Computed step-by-step optimization of a nanobody against a CHC2 zinc finger domain

The target is a CHC2 zinc finger domain-containing protein from Mucilaginibacter, possibly one domain of a longer chain: MTILAGVITANFYMSVTSSNLVNLAAKYMILKESRRSLRGQCPFHEDAGESLMISPDKNIFKCFGCGKEGGPAEFKFAIEQLNKA
The binder is a nanobody of 124 residues, and the run began from this sequence: EVQLVESGGGLVRAGGSLRLSCAASLRGVDIDDAIMGWFRQDPGKEREFVAAIWWSDGSTSYPDSVKGRFTISKDNARNAVYLQMNNLKPEDTAVYYCAVDAYDLRLGRYSRYWGQGTQVTVSS

A model of the two together, with the target as the first chain:
């Protein structure tokens, strides 16, 4: 049995809103549950660990390593900067 | 209010060890979401991430440059974070800063707080 790497592929036909940071971030990173937050390897810098935190209740992210932070708009903006090569 | 005070820096020969401590006062933040850690900075360079520990469950993170040599730990009862640095090299010479990211209940946002720094010097 292969364990999928925690990718949320939940195909939300329910009210999938692009303003939900968890749903947005799950498109770009593997998220792991921890107590009251989600964690993952930050896509915005070379992260050897799980430096990025998402608070579902507050709908925000923050990376301890590189310092990027914000809500869904900020996350999307940061992703778009990575894709502009 | 959040206050962080580092100690334990000093001069050590290459191959030696040091243990840094960070005493924290974590008033006014939501500790459940807090992550604490260490950065270091050479003169004229940006601060470099060194180690992090999640306050709630003790999960840790390190860059490759220190992995296997440095260990971060915490003591929730003392509100303290420690950095054990082994097999030190001259390139580890820097000012080491304690930091915490936590949700500030008064400001309503995640904020970063820094200590004053402690000098670590590794001689050949």
């Amino acid at each position: 049995m292969t364990i999928l790497a925690g990718v949320i592929t939940a195909n939300f036909y329910m009210s999938v809103t692009s303003s939900n940071l968890v749903n947005l971030a799950a498109k770009y990173m593997i998220l792991k549950e921890s107590r009251r937050s989600l964690r993952g390897q930050c896509p915005f810098h070379e992260d050897a660990g799980e430096s990025l935190m998402i608070s579902p209740d507050k709908n925000i992210f923050k990376c301890f390593g590189c310092g990027k932070e914000g809500g869904p708009a900020e996350f999307k903006f940061a992703i778009e900067q990575l894709n502009k090569a | 209010e959040v206050q962080l005070v580092e100690s334990g820096g000093g001069l050590v020969r290459a191959g030696g060890s040091l243990r840094l401590s960070c005493a924290a006062s974590l008033r006014g933040v939501d500790i459940d979401d807090a992550i604490m850690g260490w950065f270091r900075q050479d003169p004229g360079k940006e601060r470099e991430f060194v180690a992090a520990i999640w306050w709630s469950d003790g999960s840790t993170s390190y860059p490759d440059s220190v992995k296997g040599r440095f260990t971060i730990s915490k003591d929730n009862a003392r509100n303290a974070v420690y950095l054990q640095m082994n097999n030190l090299k001259p390139e580890d010479t820097a000012v080491y800063y304690c930091a915490v990211d936590a949700y500030d209940l008064r400001l309503g946002r995640y904020s970063r707080y820094w200590g004053q720094g402690t000098q670590v010097t590794v001689s050949s």

Every structure and every outcome described here is a model's prediction; none was measured at the bench. Both chains are numbered sequentially from the first residue shown, so the nanobody numbers do not follow an antibody scheme.

The site on the target has two characters. One side is basic, with Arg35, Arg36, Arg39 and Lys58. The other is greasier, with Met53, Ile60 and Phe64, and a loop from Ala48 to Ser51 borders the site. In the starting model, the binder's CDR1 set Asp30, Asp32 and Asp33 against the basic residues, while its Ile35 lay on the target's Phe64. In CDR2, Trp54 covered the target's Arg39 and Met53, and Asp57 paired with Arg39. In CDR3, Asp101 lay against Lys62 and Phe64, Tyr103 against Lys58, and Tyr110 against Met53, Ser55 and Ile60. Each candidate below was compared with the best design up to that point, which I call the template.

The first candidate carried W54Q in CDR2. With it installed, the binder was predicted to be a far inferior one. Trp54 had lain across the target's Arg39 and Met53 and hydrogen-bonded to the backbone of Glu50. The model could not place Gln54 reliably, so its new contacts are unknown. Losing the broad aromatic surface may have cost more here than the amide could return. The template stayed as it was.

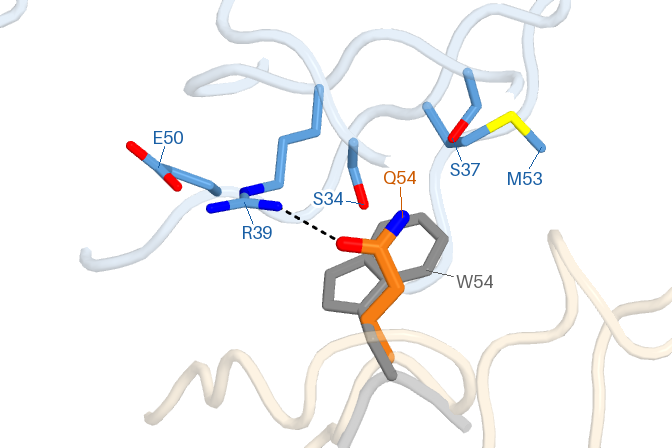
Close-up of W54Q, with the old side chain in gray, the new one in orange and target residues including Arg39, Glu50 and Met53 in blue. In every panel, a dashed line is a polar contact in that particular model; the text goes by what most predictions agree on, which may be fewer bonds.

The next candidate combined G37A in CDR1, S56R and D57E in CDR2, and Y110E in CDR3. Together these substitutions seemed to diminish predicted affinity severely, and the template was kept. Gly37 and Ser56 had made only marginal contacts, Asp57 had bonded to the target's Ser34 and Arg39, and Tyr110 had lain on Met53, Ser55 and Ile60. None of the new side chains was placed with confidence. A charged Glu110 beside Met53 and Ile60 is one plausible culprit, but the four changes cannot be separated.

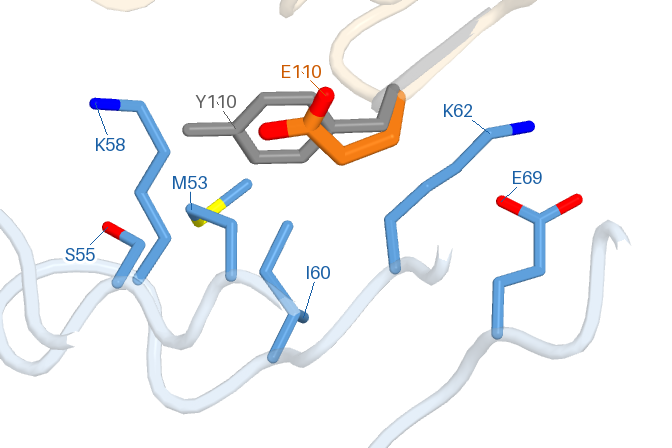
Close-up of Y110E, laid onto the earlier design's pose, near the target's Met53, Ser55, Lys58 and Ile60.

Y103G came next, in CDR3. Incorporating it was predicted to reduce affinity by a wide margin, so the template did not change. Tyr103 had rested on the target's Lys58. Glycine has no side chain to put there, which probably explains at least part of the loss, although the model gave no dependable position for the variant.

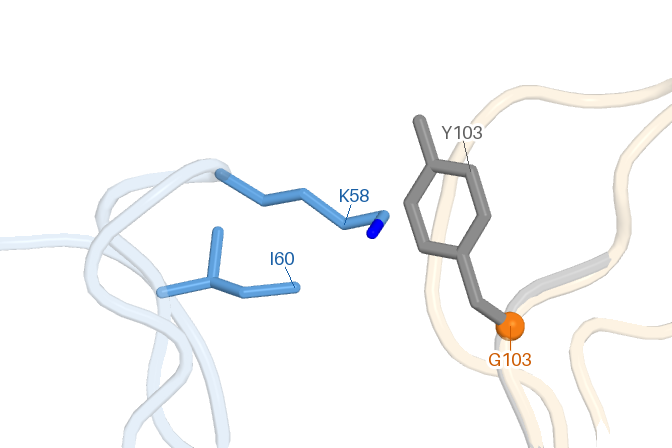
Close-up of Y103G, laid onto the earlier design's pose, near the target's Lys58 and Ile60.

Another substitution at position 54 followed, W54N. The way I see it, this was a plain predicted loss for binding, though not as heavy a one as some others, and the template stood. The tryptophan's coverage of Arg39 and Met53 and its hydrogen bond to the Glu50 backbone were again replaced by a side chain the model could not settle. Asparagine is polar like glutamine and smaller still, so lost surface is again a reasonable inference.

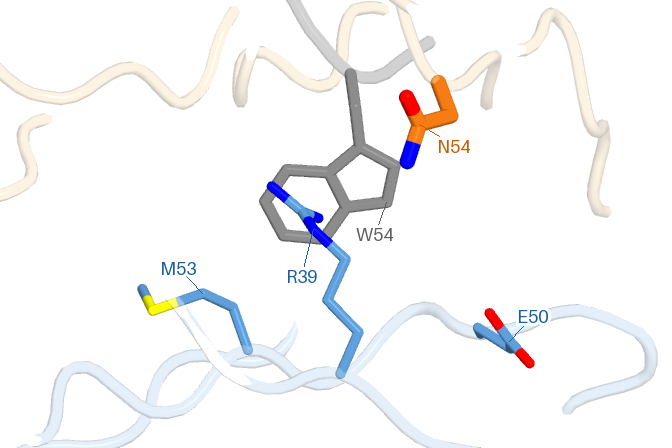
Close-up of W54N near the target's Arg39, Glu50 and Met53.

S61N, in CDR2, was then tried. The model expected this candidate to associate more readily than the template, by a clear margin, and it became the new template. Ser61 had only grazed the loop from Asp47 to Ser51. Asn61 hydrogen-bonded to the target's Asp47, Ser51 and the backbone of Gly49, and lay against Gly49. The longer amide probably reached polar partners that serine could not. The binder's Ser56 also gained a hydrogen bond to the target's Ser34.

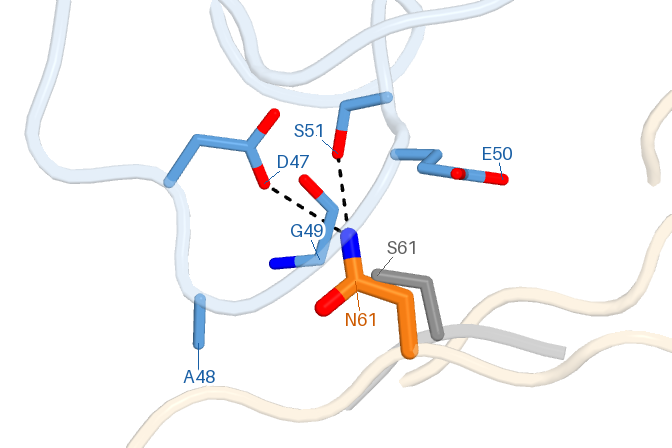
Close-up of S61N near the target's Asp47, Gly49, Glu50 and Ser51.

In CDR1, I35F was the next substitution. With it, the binder was predicted to be inferior, plainly so, and S61N remained the template. Ile35 had touched only Phe64 of the target; Phe35 reached Ser51, Met53 and Phe64. Meanwhile Trp54 lost its hydrogen bond to the Glu50 backbone, and Ser56 lost its bonds to Ser34 and Arg39. The bulkier ring may have gained nonpolar contact at the expense of polar contacts nearby.

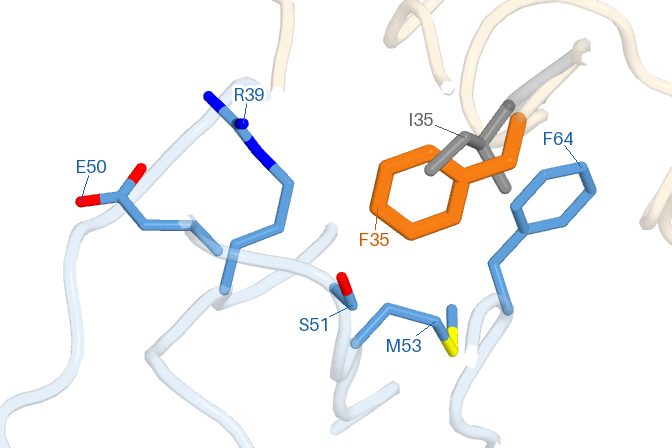
Close-up of I35F near the target's Glu50, Ser51, Met53 and Phe64.

S56G in CDR2 and D101A in CDR3 were then combined. The pair seemed to diminish predicted affinity greatly, and the template was unchanged. Ser56 had hydrogen-bonded to the target's Ser34 and Arg39, and Asp101 had lain against Lys62 and Phe64. Both replacements are smaller and neither side chain can hydrogen-bond, which may be why the interface was no longer modelled with confidence. The shares of the two cannot be told apart.

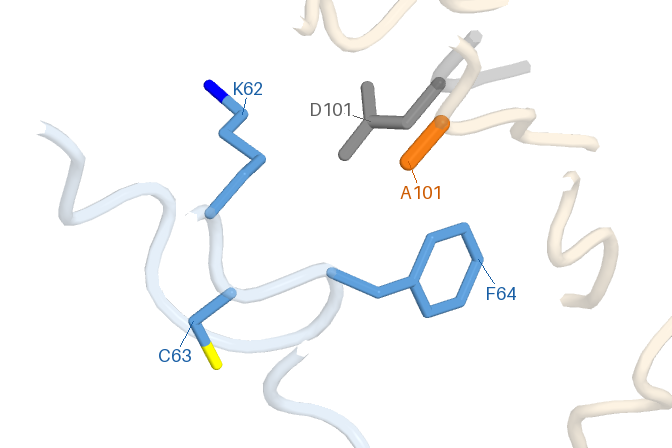
Close-up of D101A near the target's Lys62, Cys63 and Phe64.

Y110F, in CDR3, removed a single hydroxyl. Incorporating it was not predicted to alter affinity appreciably, and the template, with Tyr110, was retained. The aromatic ring stayed on the target's Met53, with contact to Ser55 in place of Ile60, while Ser56 lost its hydrogen bond to Ser34. The hydroxyl had made no recorded hydrogen bond in this template, which fits a neutral result.

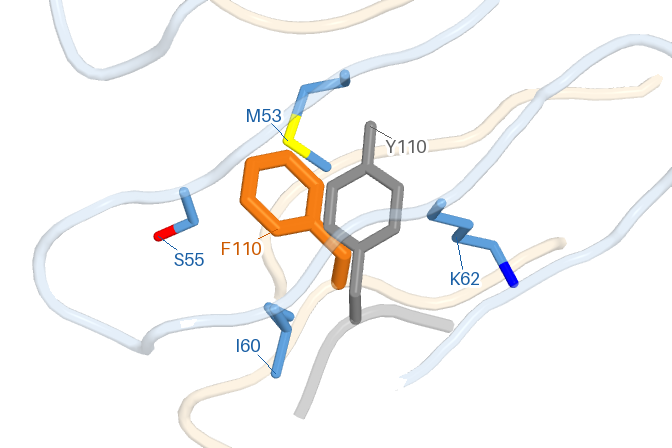
Close-up of Y110F near the target's Met53, Ser55, Ile60 and Lys62.

The following candidate held D32Y and M36L in CDR1 with D101E and S111I in CDR3. The way I see it, the set was a large predicted loss for binding, and the template stayed. Asp32 had formed a salt bridge with the target's Arg35, and Asp101 had lain on Lys62 and Phe64; Met36 and Ser111 had contributed little. Tyr32 carries no negative charge to answer that arginine, a likely part of the problem, but no single substitution can be blamed.

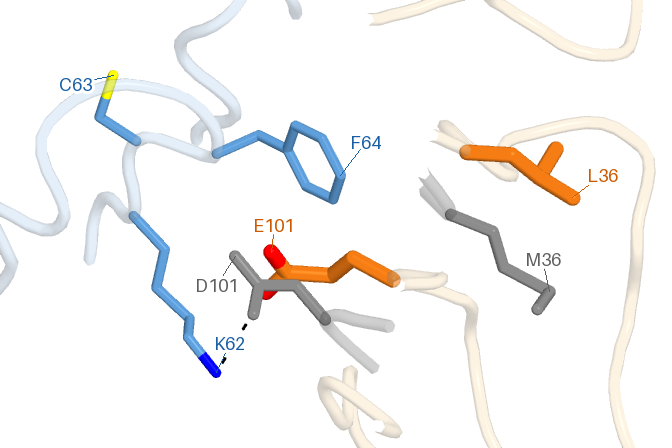
Close-up of D101E and M36L near the target's Lys62, Cys63 and Phe64.

W54H, D57N and N61K in CDR2 were next joined by A99L in CDR3. This candidate was expected to associate far less readily than the template, which again survived. The changes touched Trp54 on Arg39 and Met53, the salt bridge from Asp57 to Arg39, the hydrogen bonds of Asn61, and the small Ala99 on Phe64. None of the replacements was confidently placed. Asn57 is neutral and cannot keep the salt bridge, but the other three changes may matter as much.

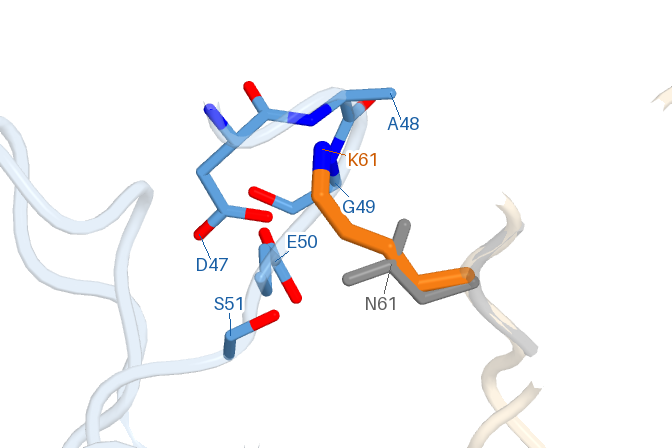
Close-up of N61K, laid onto the earlier design's pose, near the target's Asp47, Gly49, Glu50 and Ser51.

I35R returned to position 35 of CDR1. With it installed, the binder was predicted to be superior, by a clear margin, and this design became the template. Ile35 had rested on Phe64. Arg35 of the binder instead hydrogen-bonded to Ser51 and to the backbone of Gly49, and lay against Ser51. The whole pose shifted: the binder's Asp33 engaged the target's Arg35, while Phe39 and Phe49 gave up contacts with Phe64. A long side chain able to hydrogen-bond seems to suit this polar loop better than a purely nonpolar one.

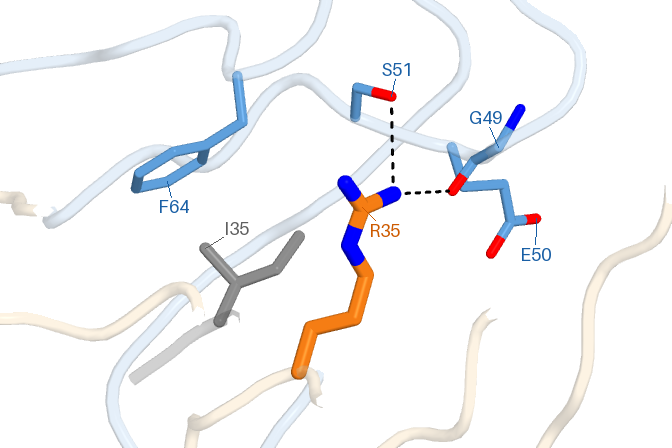
Close-up of I35R near the target's Gly49, Glu50, Ser51 and Phe64.

D101Q was then tested alone in CDR3. It seemed to diminish predicted affinity strongly, and the template was kept. Yet Gln101 looked well occupied: it touched Lys62 and Phe64 and hydrogen-bonded to the Lys62 backbone, where Asp101 had touched only Phe64. Elsewhere, the binder's Asp33 lost its contacts with the target's Ser34 and Arg35. Those losses may contribute, but the contacts do not really account for so large a drop.

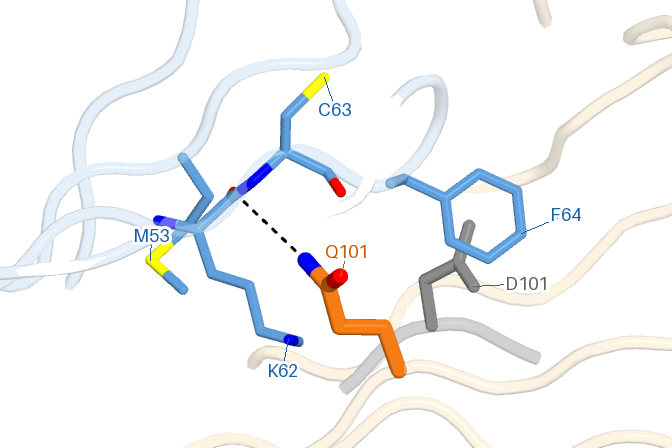
Close-up of D101Q near the target's Met53, Lys62, Cys63 and Phe64.

Two CDR3 substitutions, Y103L and Y110F, came next as a pair. Incorporating them was predicted to boost affinity by a large margin, and the pair entered the template. Tyr103 had covered Lys58 and Ile60, whereas Leu103 only skimmed Ser55 and Ile60. Phe110 gave up a hydrogen bond to the Ser55 backbone but spread over Met53, Ile54, Ser55, Ile60, Phe61, Lys62 and Phe64. A fully nonpolar ring may suit that mostly greasy surface. Since Y110F alone had been neutral in an earlier template, the gain may depend on Leu103, on the pairing or on the shifted pose; the contacts do not say which.

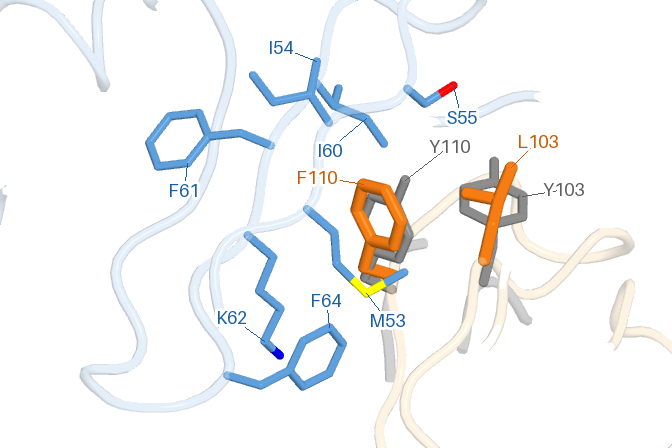
Close-up of Y103L and Y110F near the target's Met53, Ser55, Ile60, Phe61 and Phe64.

Another set of four followed: D30S and R35I in CDR1, N61S in CDR2 and L103R in CDR3. The way I see it, this was a heavy predicted loss for binding, and the template held. Asp30 had paired with the target's Arg35, the binder's Arg35 had bonded to Ser51 and the Gly49 backbone, and Asn61 had lain on Gly49 and Glu50. Neither Ser30 nor Ile35 carries the charge of the residue it replaced, which may have weakened the polar side of the interface. The blame cannot be divided further.

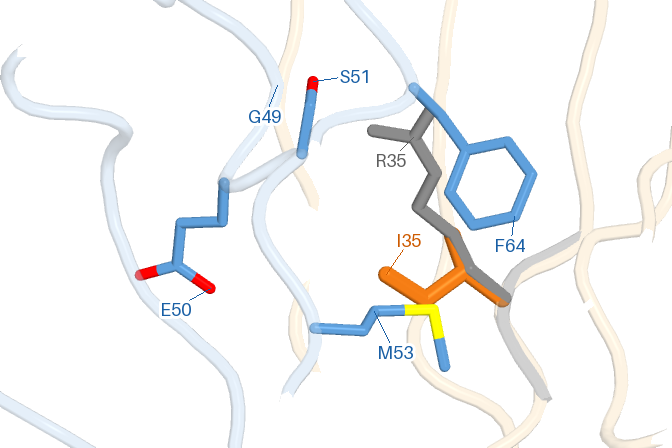
Close-up of R35I, laid onto the earlier design's pose, near the target's Gly49, Glu50, Ser51 and Phe64.

D30F, R35P, N61T and F110H were then installed together, touching all three CDRs. The model expected this candidate to associate much less readily than the template, which did not change. The first three replaced the same polar contacts as before, and the fourth replaced the phenylalanine lying across Met53, Ile60 and Phe64. Phe30 cannot form a salt bridge with the target's Arg35, one likely cost among several that remain entangled.

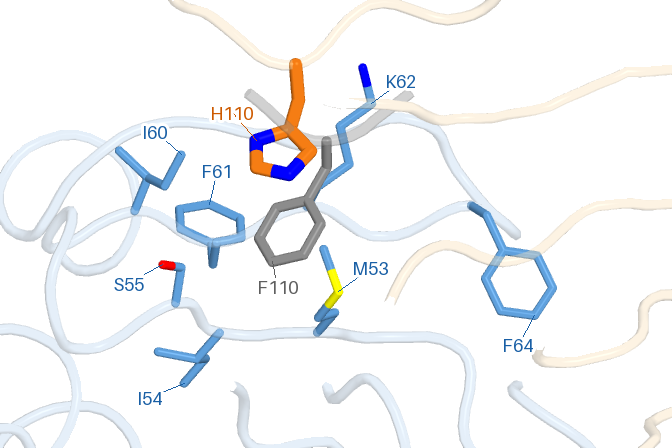
Close-up of F110H near the target's Met53, Ile54, Ile60, Phe61 and Phe64.

The next candidate combined I31F in CDR1, W54Q and N61D in CDR2, and D101Q in CDR3. With all four installed, the binder was predicted to be superior, by a clear margin, and they were carried forward. Phe31, like Ile31, made no steady contact. Gln54 kept to Arg39 but left Met53. Asp61 hydrogen-bonded to the Glu50 backbone, despite sitting near that residue's like charge. Gln101 touched Met53, Lys62 and Phe64 and bonded to the Lys62 backbone. W54Q and D101Q had each been predicted to do badly alone in earlier templates, so their effect appears to depend on context. The contacts do not reveal which change helped.

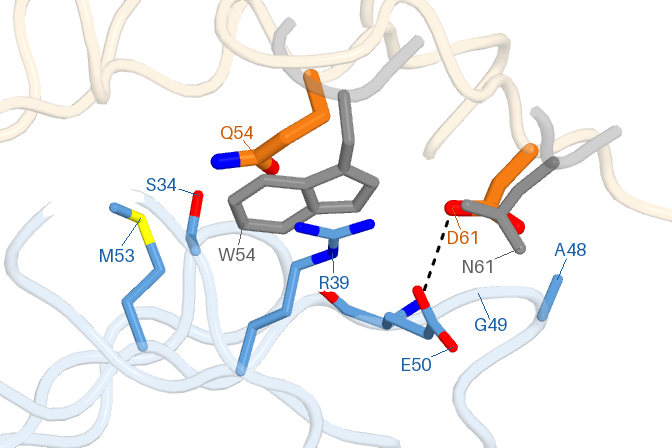
Close-up of W54Q and N61D near the target's Arg39, Gly49, Glu50 and Met53.

Last came R35S, a single substitution in CDR1. It seemed to diminish predicted affinity severely, and the template stood. The binder's Arg35 had hydrogen-bonded to the Glu50 backbone and lain against Ser51 and Phe64, even with the target's like-charged Arg39 close by. Ser35 kept only Phe64. Serine is polar but short, so lost reach is the simplest inference.

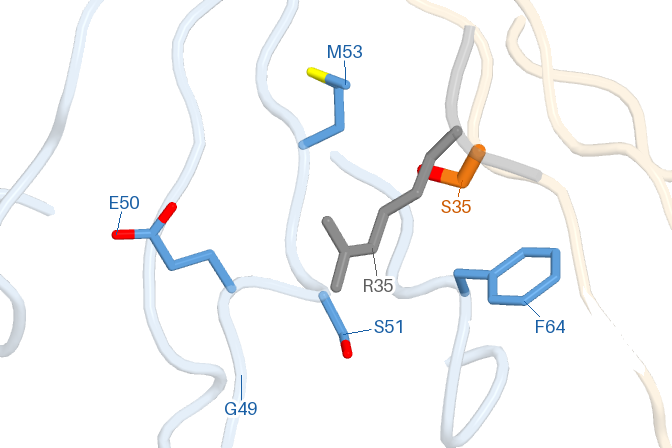
Close-up of R35S near the target's Gly49, Glu50, Ser51 and Phe64.

The best design was therefore the one carrying I31F, I35R, W54Q, S61D, D101Q, Y103L and Y110F relative to the start, and it was predicted to be a far better binder than the starting nanobody: EVQLVESGGGLVRAGGSLRLSCAASLRGVDFDDARMGWFRQDPGKEREFVAAIQWSDGSTDYPDSVKGRFTISKDNARNAVYLQMNNLKPEDTAVYYCAVQALDLRLGRFSRYWGQGTQVTVSS

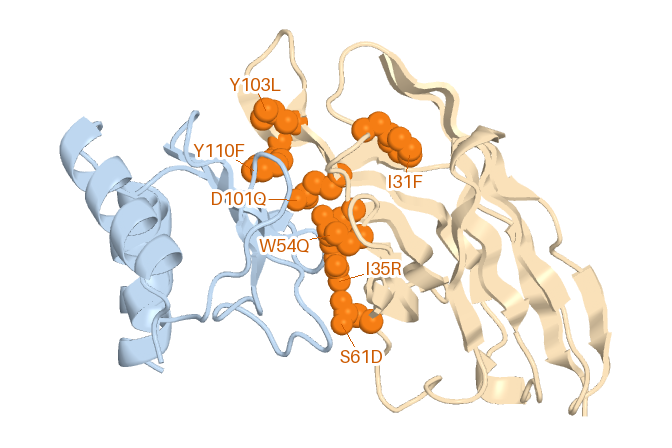
The whole final complex, with the target in pale blue, the binder in pale orange, and the side chains that differ from the start shown as orange spheres.

Taken together, the predictions favor a binder that answers both characters of this site. Toward the target's basic residues they favor acids: Asp30 facing Arg36, Asp33 near Ser34 to Ser37, and Asp57 paired with Arg39. Replacements at 30 and 57 appeared only in losing combinations, so that advice is sensible but not isolated. At position 35 the evidence is firmer. A long side chain that can hydrogen-bond to the loop around Glu50 and Ser51 was favored, while phenylalanine and serine, each tried alone, were not.

Position 61 favors a compact polar residue facing the same loop. Asparagine helped by itself, aspartate was accepted within a winning set, and lysine, serine and threonine appeared only in sets that lost. Position 110 wants an aromatic ring over Met53 and Ile60; phenylalanine was at least as good as tyrosine, while glutamate and histidine came only with losing company. At 103, leucine was accepted alongside Phe110, but glycine alone was strongly disfavored.

Positions 54 and 101 call for caution. Glutamine at either was predicted to hurt when introduced alone, yet both glutamines sit in the best design, so they are best judged in the context of their neighbors. What the predictions advise avoiding is stripping side chains back to glycine at 103, shortening or greasing position 35, and assuming that a longer list of contacts means a stronger binder.